# Mutations in a minibinder against a PemK-like toxin

The target is a PemK-like, MazF-like toxin of a type II toxin-antitoxin system from Bacteroidia.

Target sequence: MYTPGNILYFTPFYFPDGGKVKNKYFIVLATSPENTLIATLPTSKDHIPAQIEKSHGCIDLPDINFNCYYFEAQKPITDEGRGFPLETYIYGPQVALFDKCKFKNLYSVQEIDYEIVGKLLEPEFVAIINCIKNSRTVKRKIRRALGATFKG

Starting binder, 65 residues: NEAEDDRFIEEFKRKARGIARDPGRPTQRHKLRKKLRRILASEDNSPAALRVKAFARELLAELEQ

All structures and binding effects here are computed rather than measured, and they may be mistaken.

## F8Q

F8Q is predicted to leave the complex essentially unchanged. F8, in the binder's first helix, has no lasting contact with the target, while glutamine rests against target F13. That added touch brings no evident benefit, and the starting design remains the incumbent.

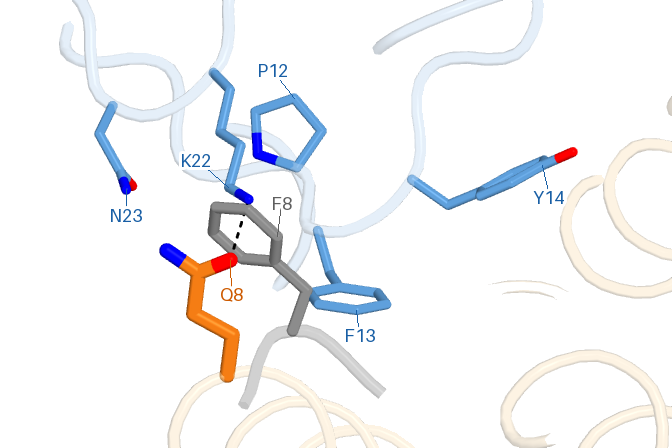
F8Q near target P12, F13, Y14, K22 and N23, with the old side chain gray, the new one orange and target residues blue. These views use one predicted model apiece and draw its polar contacts as dashes; the text follows the consensus of the predictions, so the two can differ.

## F12W

The F12W variant is predicted to perform far better than the incumbent. In the first helix, phenylalanine lies against target F13 and I112. Tryptophan keeps I112, exchanges F13 for P12 and hydrogen-bonds to target D113. The indole probably suits this spot because it combines a broad nonpolar face with an NH donor.

The pose also shifts, bringing binder F8 against target K22 and N23, and binder I9 against target V21. F12W is carried forward.

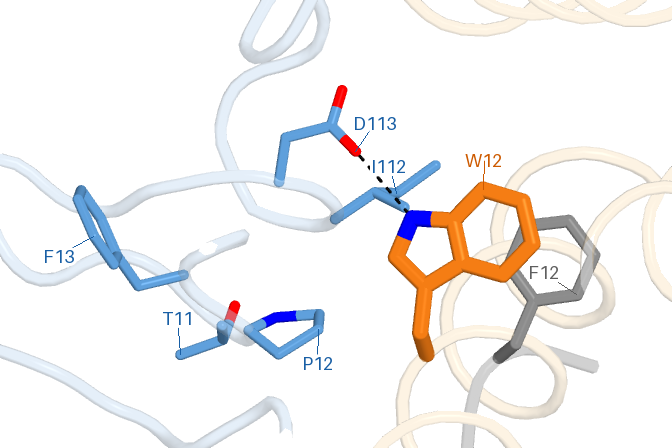
F12W with target T11, P12, F13, I112 and D113.

## K31E

With K31E, predicted binding comes out weaker. Both side chains lean on target V109 from the second helix, but contacts change elsewhere. Although a few form, binder I9 loses target V21, W12 loses target P12, and Q28 loses its hydrogen bond to the target's Q110 backbone. These indirect losses may explain the decline, and K31 stays.

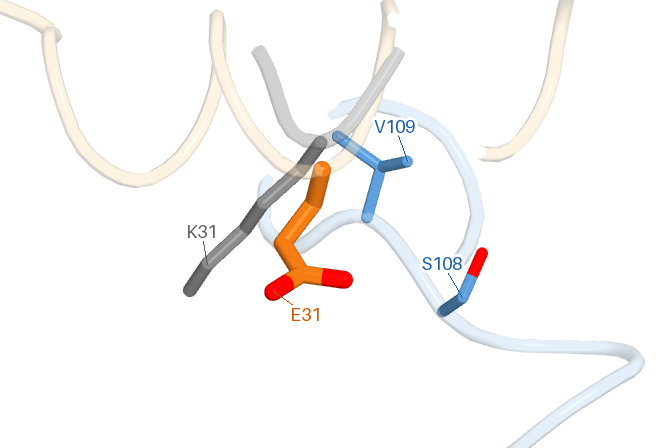
K31E beside target S108 and V109.

## E4K and L32R

The variant with E4K and L32R shows sharply reduced binding in the prediction, with no dependable pose. Binder E4, in the N-terminal loop, has no steady partner, whereas L32 in the second helix touches target I112. Putting a charge against that nonpolar side chain is a plausible cause, though the mutations are not separated. Both are dropped.

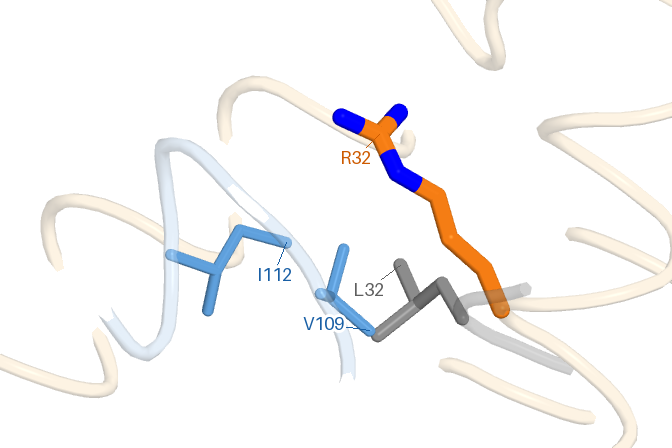
L32R, laid onto the earlier design's pose, with target V109 and I112.

## R25E and K31L

Together, R25E and K31L are predicted to destabilize the complex severely, leaving its geometry uncertain. R25, in the loop between the binder's first two helices, forms a salt bridge with target E111, which glutamate would be expected to repel. Leucine at 31 seems chemically compatible with target V109, but its own effect is unknown. Neither is kept.

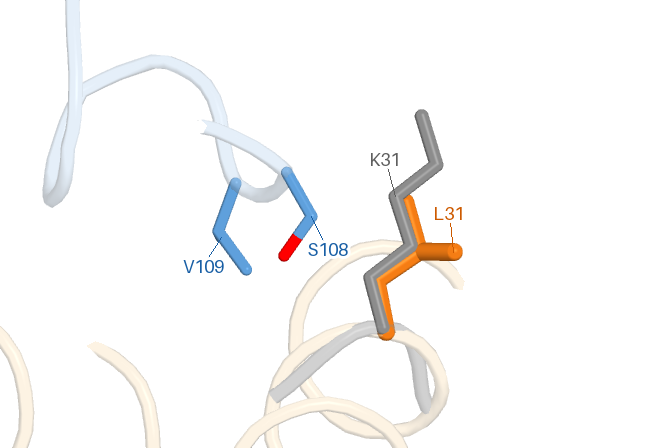
K31L, laid onto the earlier design's pose, with target S108 and V109.

## A16D

The A16D variant fares far worse than the incumbent in the model, which cannot place it reliably. A16, in the first helix, sets its methyl group against target I112. Aspartate would probably crowd this contact and have to shed water without a compensating partner. Alanine stays.

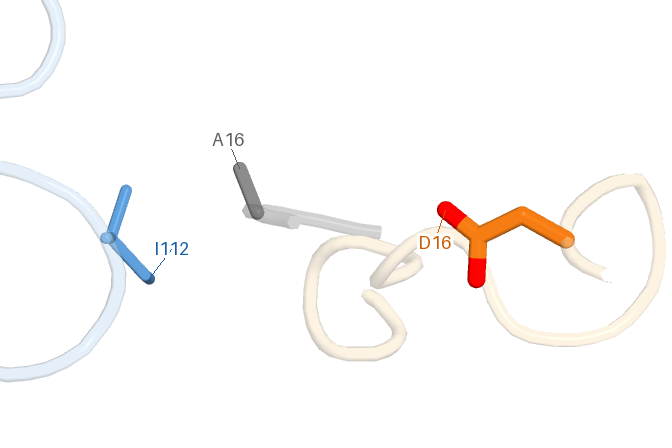
A16D, laid onto the earlier design's pose, beside target I112.

## I9L and R25W

With I9L and R25W, computed binding is much weaker, and no trustworthy pose emerges. Leucine reshapes the first-helix side chain that touches target V21, while tryptophan removes the charge that pairs with target E111. Either could contribute, and both are discarded.

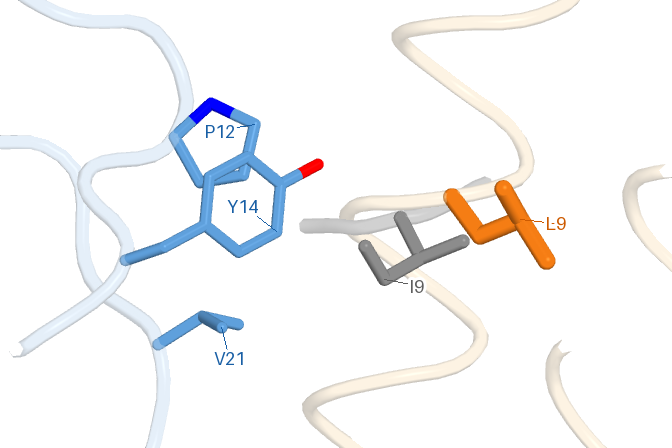
I9L with target P12, Y14 and V21.

## Q28A

The Q28A variant shows greatly reduced predicted binding. From the second helix, glutamine hydrogen-bonds to the backbone of target Q110. Alanine has no steady contact, and binder K31 also slips off target V109. A long side chain with a donor at its tip appears to anchor this helix, and Q28 stays.

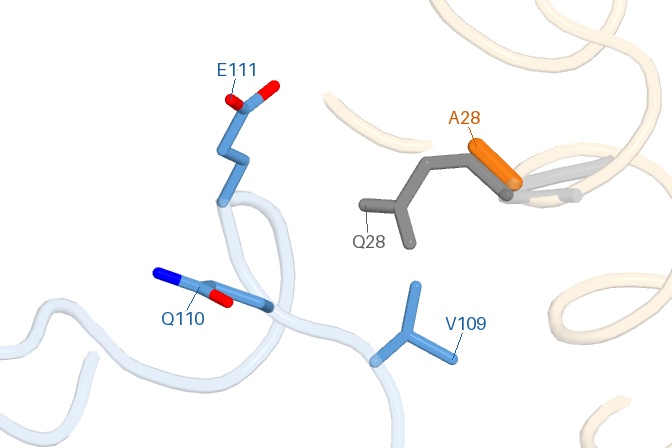
Q28A with target V109, Q110 and E111.

## K15R and E64D

K15R with E64D leaves the modelled complex about as stable as before. In the first helix, K15 hydrogen-bonds to target T11 and the I112 backbone, and also lies against I112. Arginine retains all this and adds a bond to the T11 backbone. Position 64, in the third helix, stays clear of the target.

Binder D5 gains contact with target V21 as I9 loses it. With no net advantage, the incumbent stands.

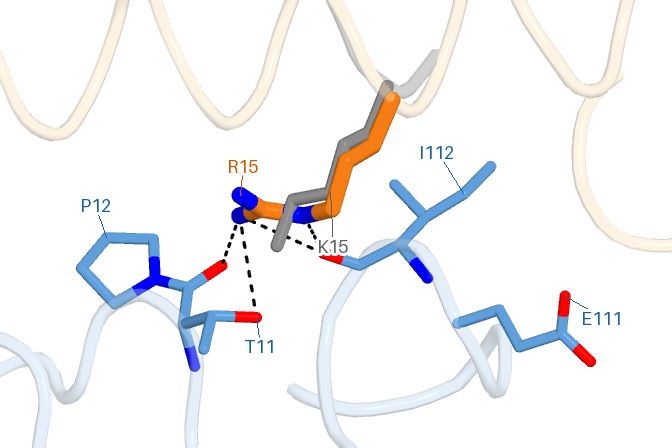
K15R with target T11, P12, E111 and I112.

## R25A

The R25A variant is predicted to perform far worse than the incumbent. Alanine gives up the salt bridge to target E111 and finds no other partner, and a new contact between binder D5 and target V21 does not compensate. This lone mutation points to a need for positive charge in the loop, consistent with the earlier glutamate and tryptophan variants. R25 is retained.

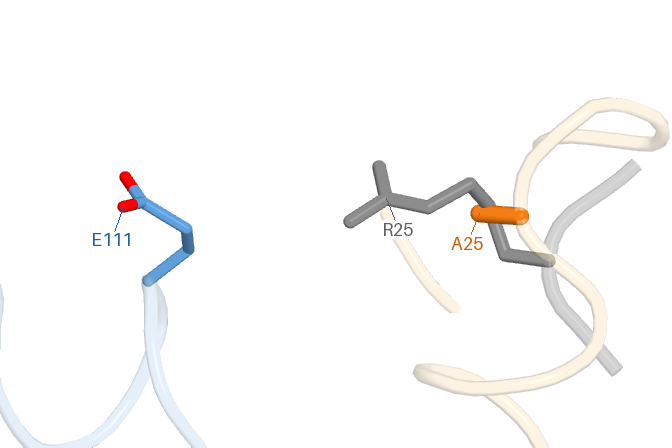
R25A opposite target E111.

## K15R and Q28K

With K15R and Q28K, predicted binding comes out stronger. Binder R15 again adds a hydrogen bond to the target's T11 backbone. K28 preserves glutamine's bond to the Q110 backbone, lays its chain against target V109 and forms a salt bridge with target E111.

Since K15R brought no gain alongside E64D, the lysine is the likelier source of improvement, though it is not tested alone. Both mutations enter the incumbent.

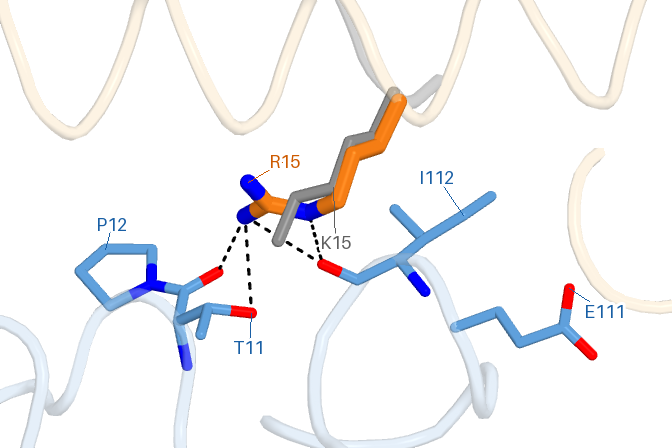
K15R with target T11, P12, E111 and I112.

## I19V and R25K

The variant with I19V and R25K shows roughly unchanged binding in the model. In the first helix, the smaller valine keeps isoleucine's contact with target I112 and also touches target E111. Lysine at 25 maintains the salt bridge to E111, suggesting that the charge matters more than arginine's particular shape. The incumbent is unchanged.

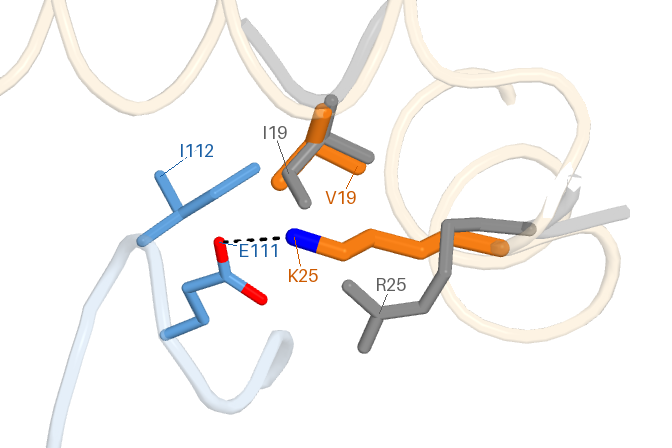
I19V and R25K with target E111 and I112.

## D6N and K31E

D6N with K31E is predicted to stabilize the complex. In the N-terminal loop, D6 has no steady contact, whereas asparagine, whose amide can act as a donor, hydrogen-bonds to the backbone of target V21. Neighboring binder D5 relinquishes target K20 and V21. E31 rests on target V109 just as lysine does.

K31E alone was unfavorable earlier, which makes D6N a tempting explanation. However, the binder now carries R15 and K28, and glutamate may behave differently in their company. Both mutations are carried forward.

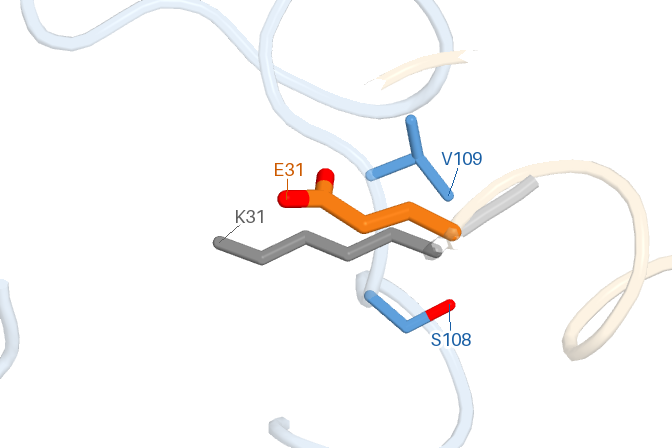
K31E beside target S108 and V109.

## I9L and K28Q

The variant with I9L and K28Q falls short of the incumbent in the prediction. Binder I9 nestles against target Y14 and V21, and leucine holds neither. Q28 still touches target V109, but trades the Q110 backbone bond for side-on contact with Q110 and a hydrogen bond to target E111.

Binder N6, F8 and W12 each lose a contact too, despite gains that include a salt bridge from binder E4 to target K20. The cost cannot be assigned to one mutation, and neither is kept.

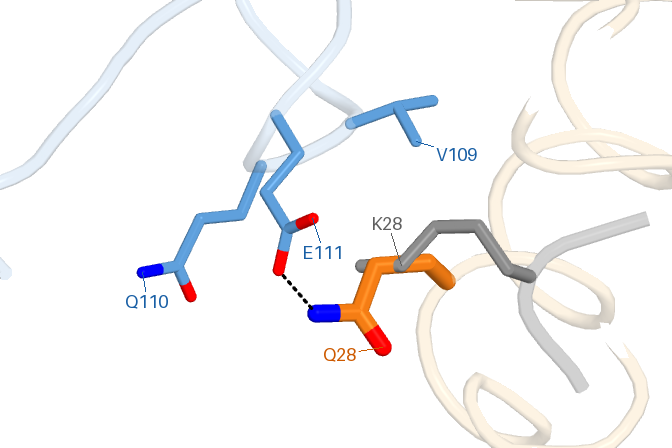
K28Q with target V109, Q110 and E111.

## R15Y and E31A

With R15Y and E31A, binding is computed to be much weaker, and the pose is unresolved. A rigid ring with one hydroxyl is unlikely to reproduce arginine's hydrogen bonds to target T11 and I112, while alanine shortens the side chain that meets target V109. Both changes may matter, and both are dropped.

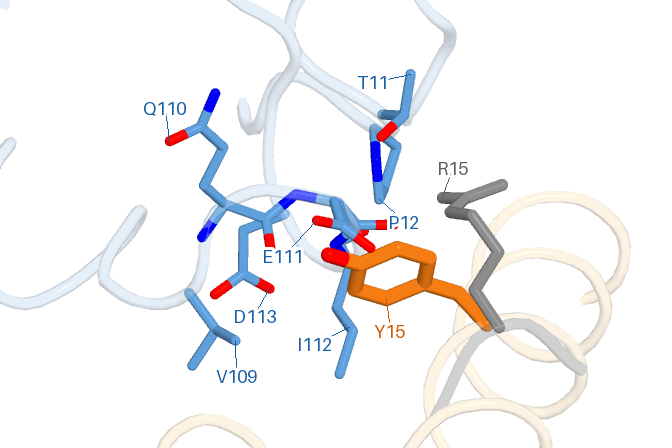
R15Y, laid onto the earlier design's pose, with target T11, P12 and V109 through D113.

## A16F and K28M

The variant with A16F and K28M shows greatly reduced predicted binding. F16 still touches target I112, but the pose moves, perhaps to accommodate the ring. M28 contacts target V109 and I112, yet has no side-chain donor for the Q110 backbone. Binder N6, F8 and I9 all lose target V21. Added nonpolar bulk apparently cannot replace the original fit, and the incumbent stands.

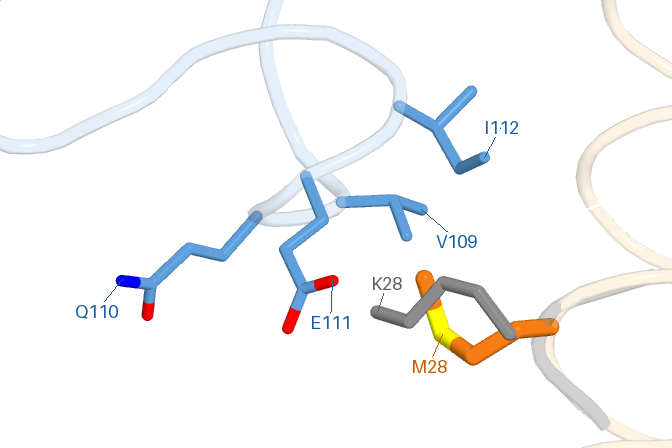
K28M with target V109, Q110, E111 and I112, the old binder laid onto the new pose.

## N6M and R15T

N6M with R15T is predicted to destabilize the complex greatly. Methionine loses the bond to the target's V21 backbone. Threonine still touches target I112 but makes none of arginine's hydrogen bonds, probably because it is too short. The pose shifts, and binder A16 leaves I112. Neither mutation is adopted.

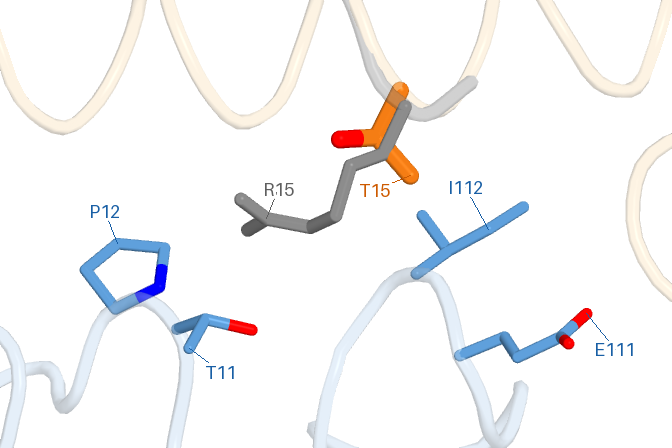
R15T with target T11, P12, E111 and I112.

## What the target favors

The best design carries D6N, F12W, K15R, Q28K and K31E. It has a confidently modelled interface and is predicted to bind far better than the start.

Final binder: NEAEDNRFIEEWKRRARGIARDPGRPTKRHELRKKLRRILASEDNSPAALRVKAFARELLAELEQ

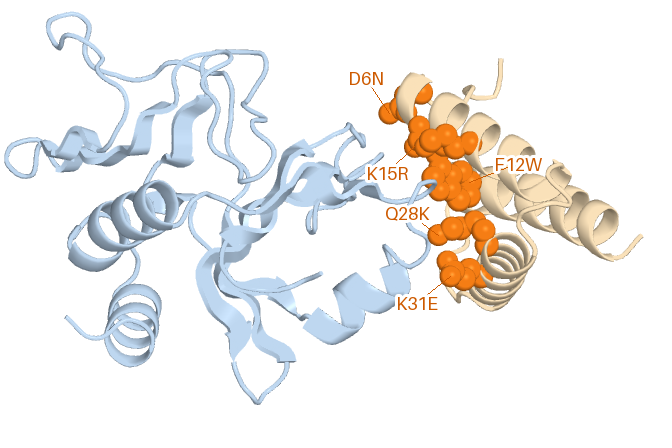
The whole final complex, with the target pale blue, the binder pale orange and side chains that differ from the start as orange spheres.

The predictions favor a close nonpolar fit around target I112, supplied by binder W12, A16, I19 and L32. Tryptophan at 12, which also bonds to target D113, gives the clearest single gain. Position 16 appears to need a small, uncharged residue, while 19 seems to tolerate valine.

Around this center, the predictions favor long hydrogen-bond donors: arginine or lysine at 15 for target T11 and the I112 backbone, and lysine, or apparently less well glutamine, at 28 for the Q110 backbone. Position 25 needs a positive charge facing target E111.

On one flank, binder N6, F8 and I9 gather around target V21. On the other, binder K35 pairs with target D113 and R38 bonds to target N105 and S108, although neither is varied here. The value of E31 remains uncertain.

The changes to avoid, on these predictions, are removing the charge at 25, losing the donor at 28 and placing aspartate at 16. Evidence from paired mutations also cautions against bulk at 16, charge at 32, leucine at 9, and tyrosine or threonine at 15.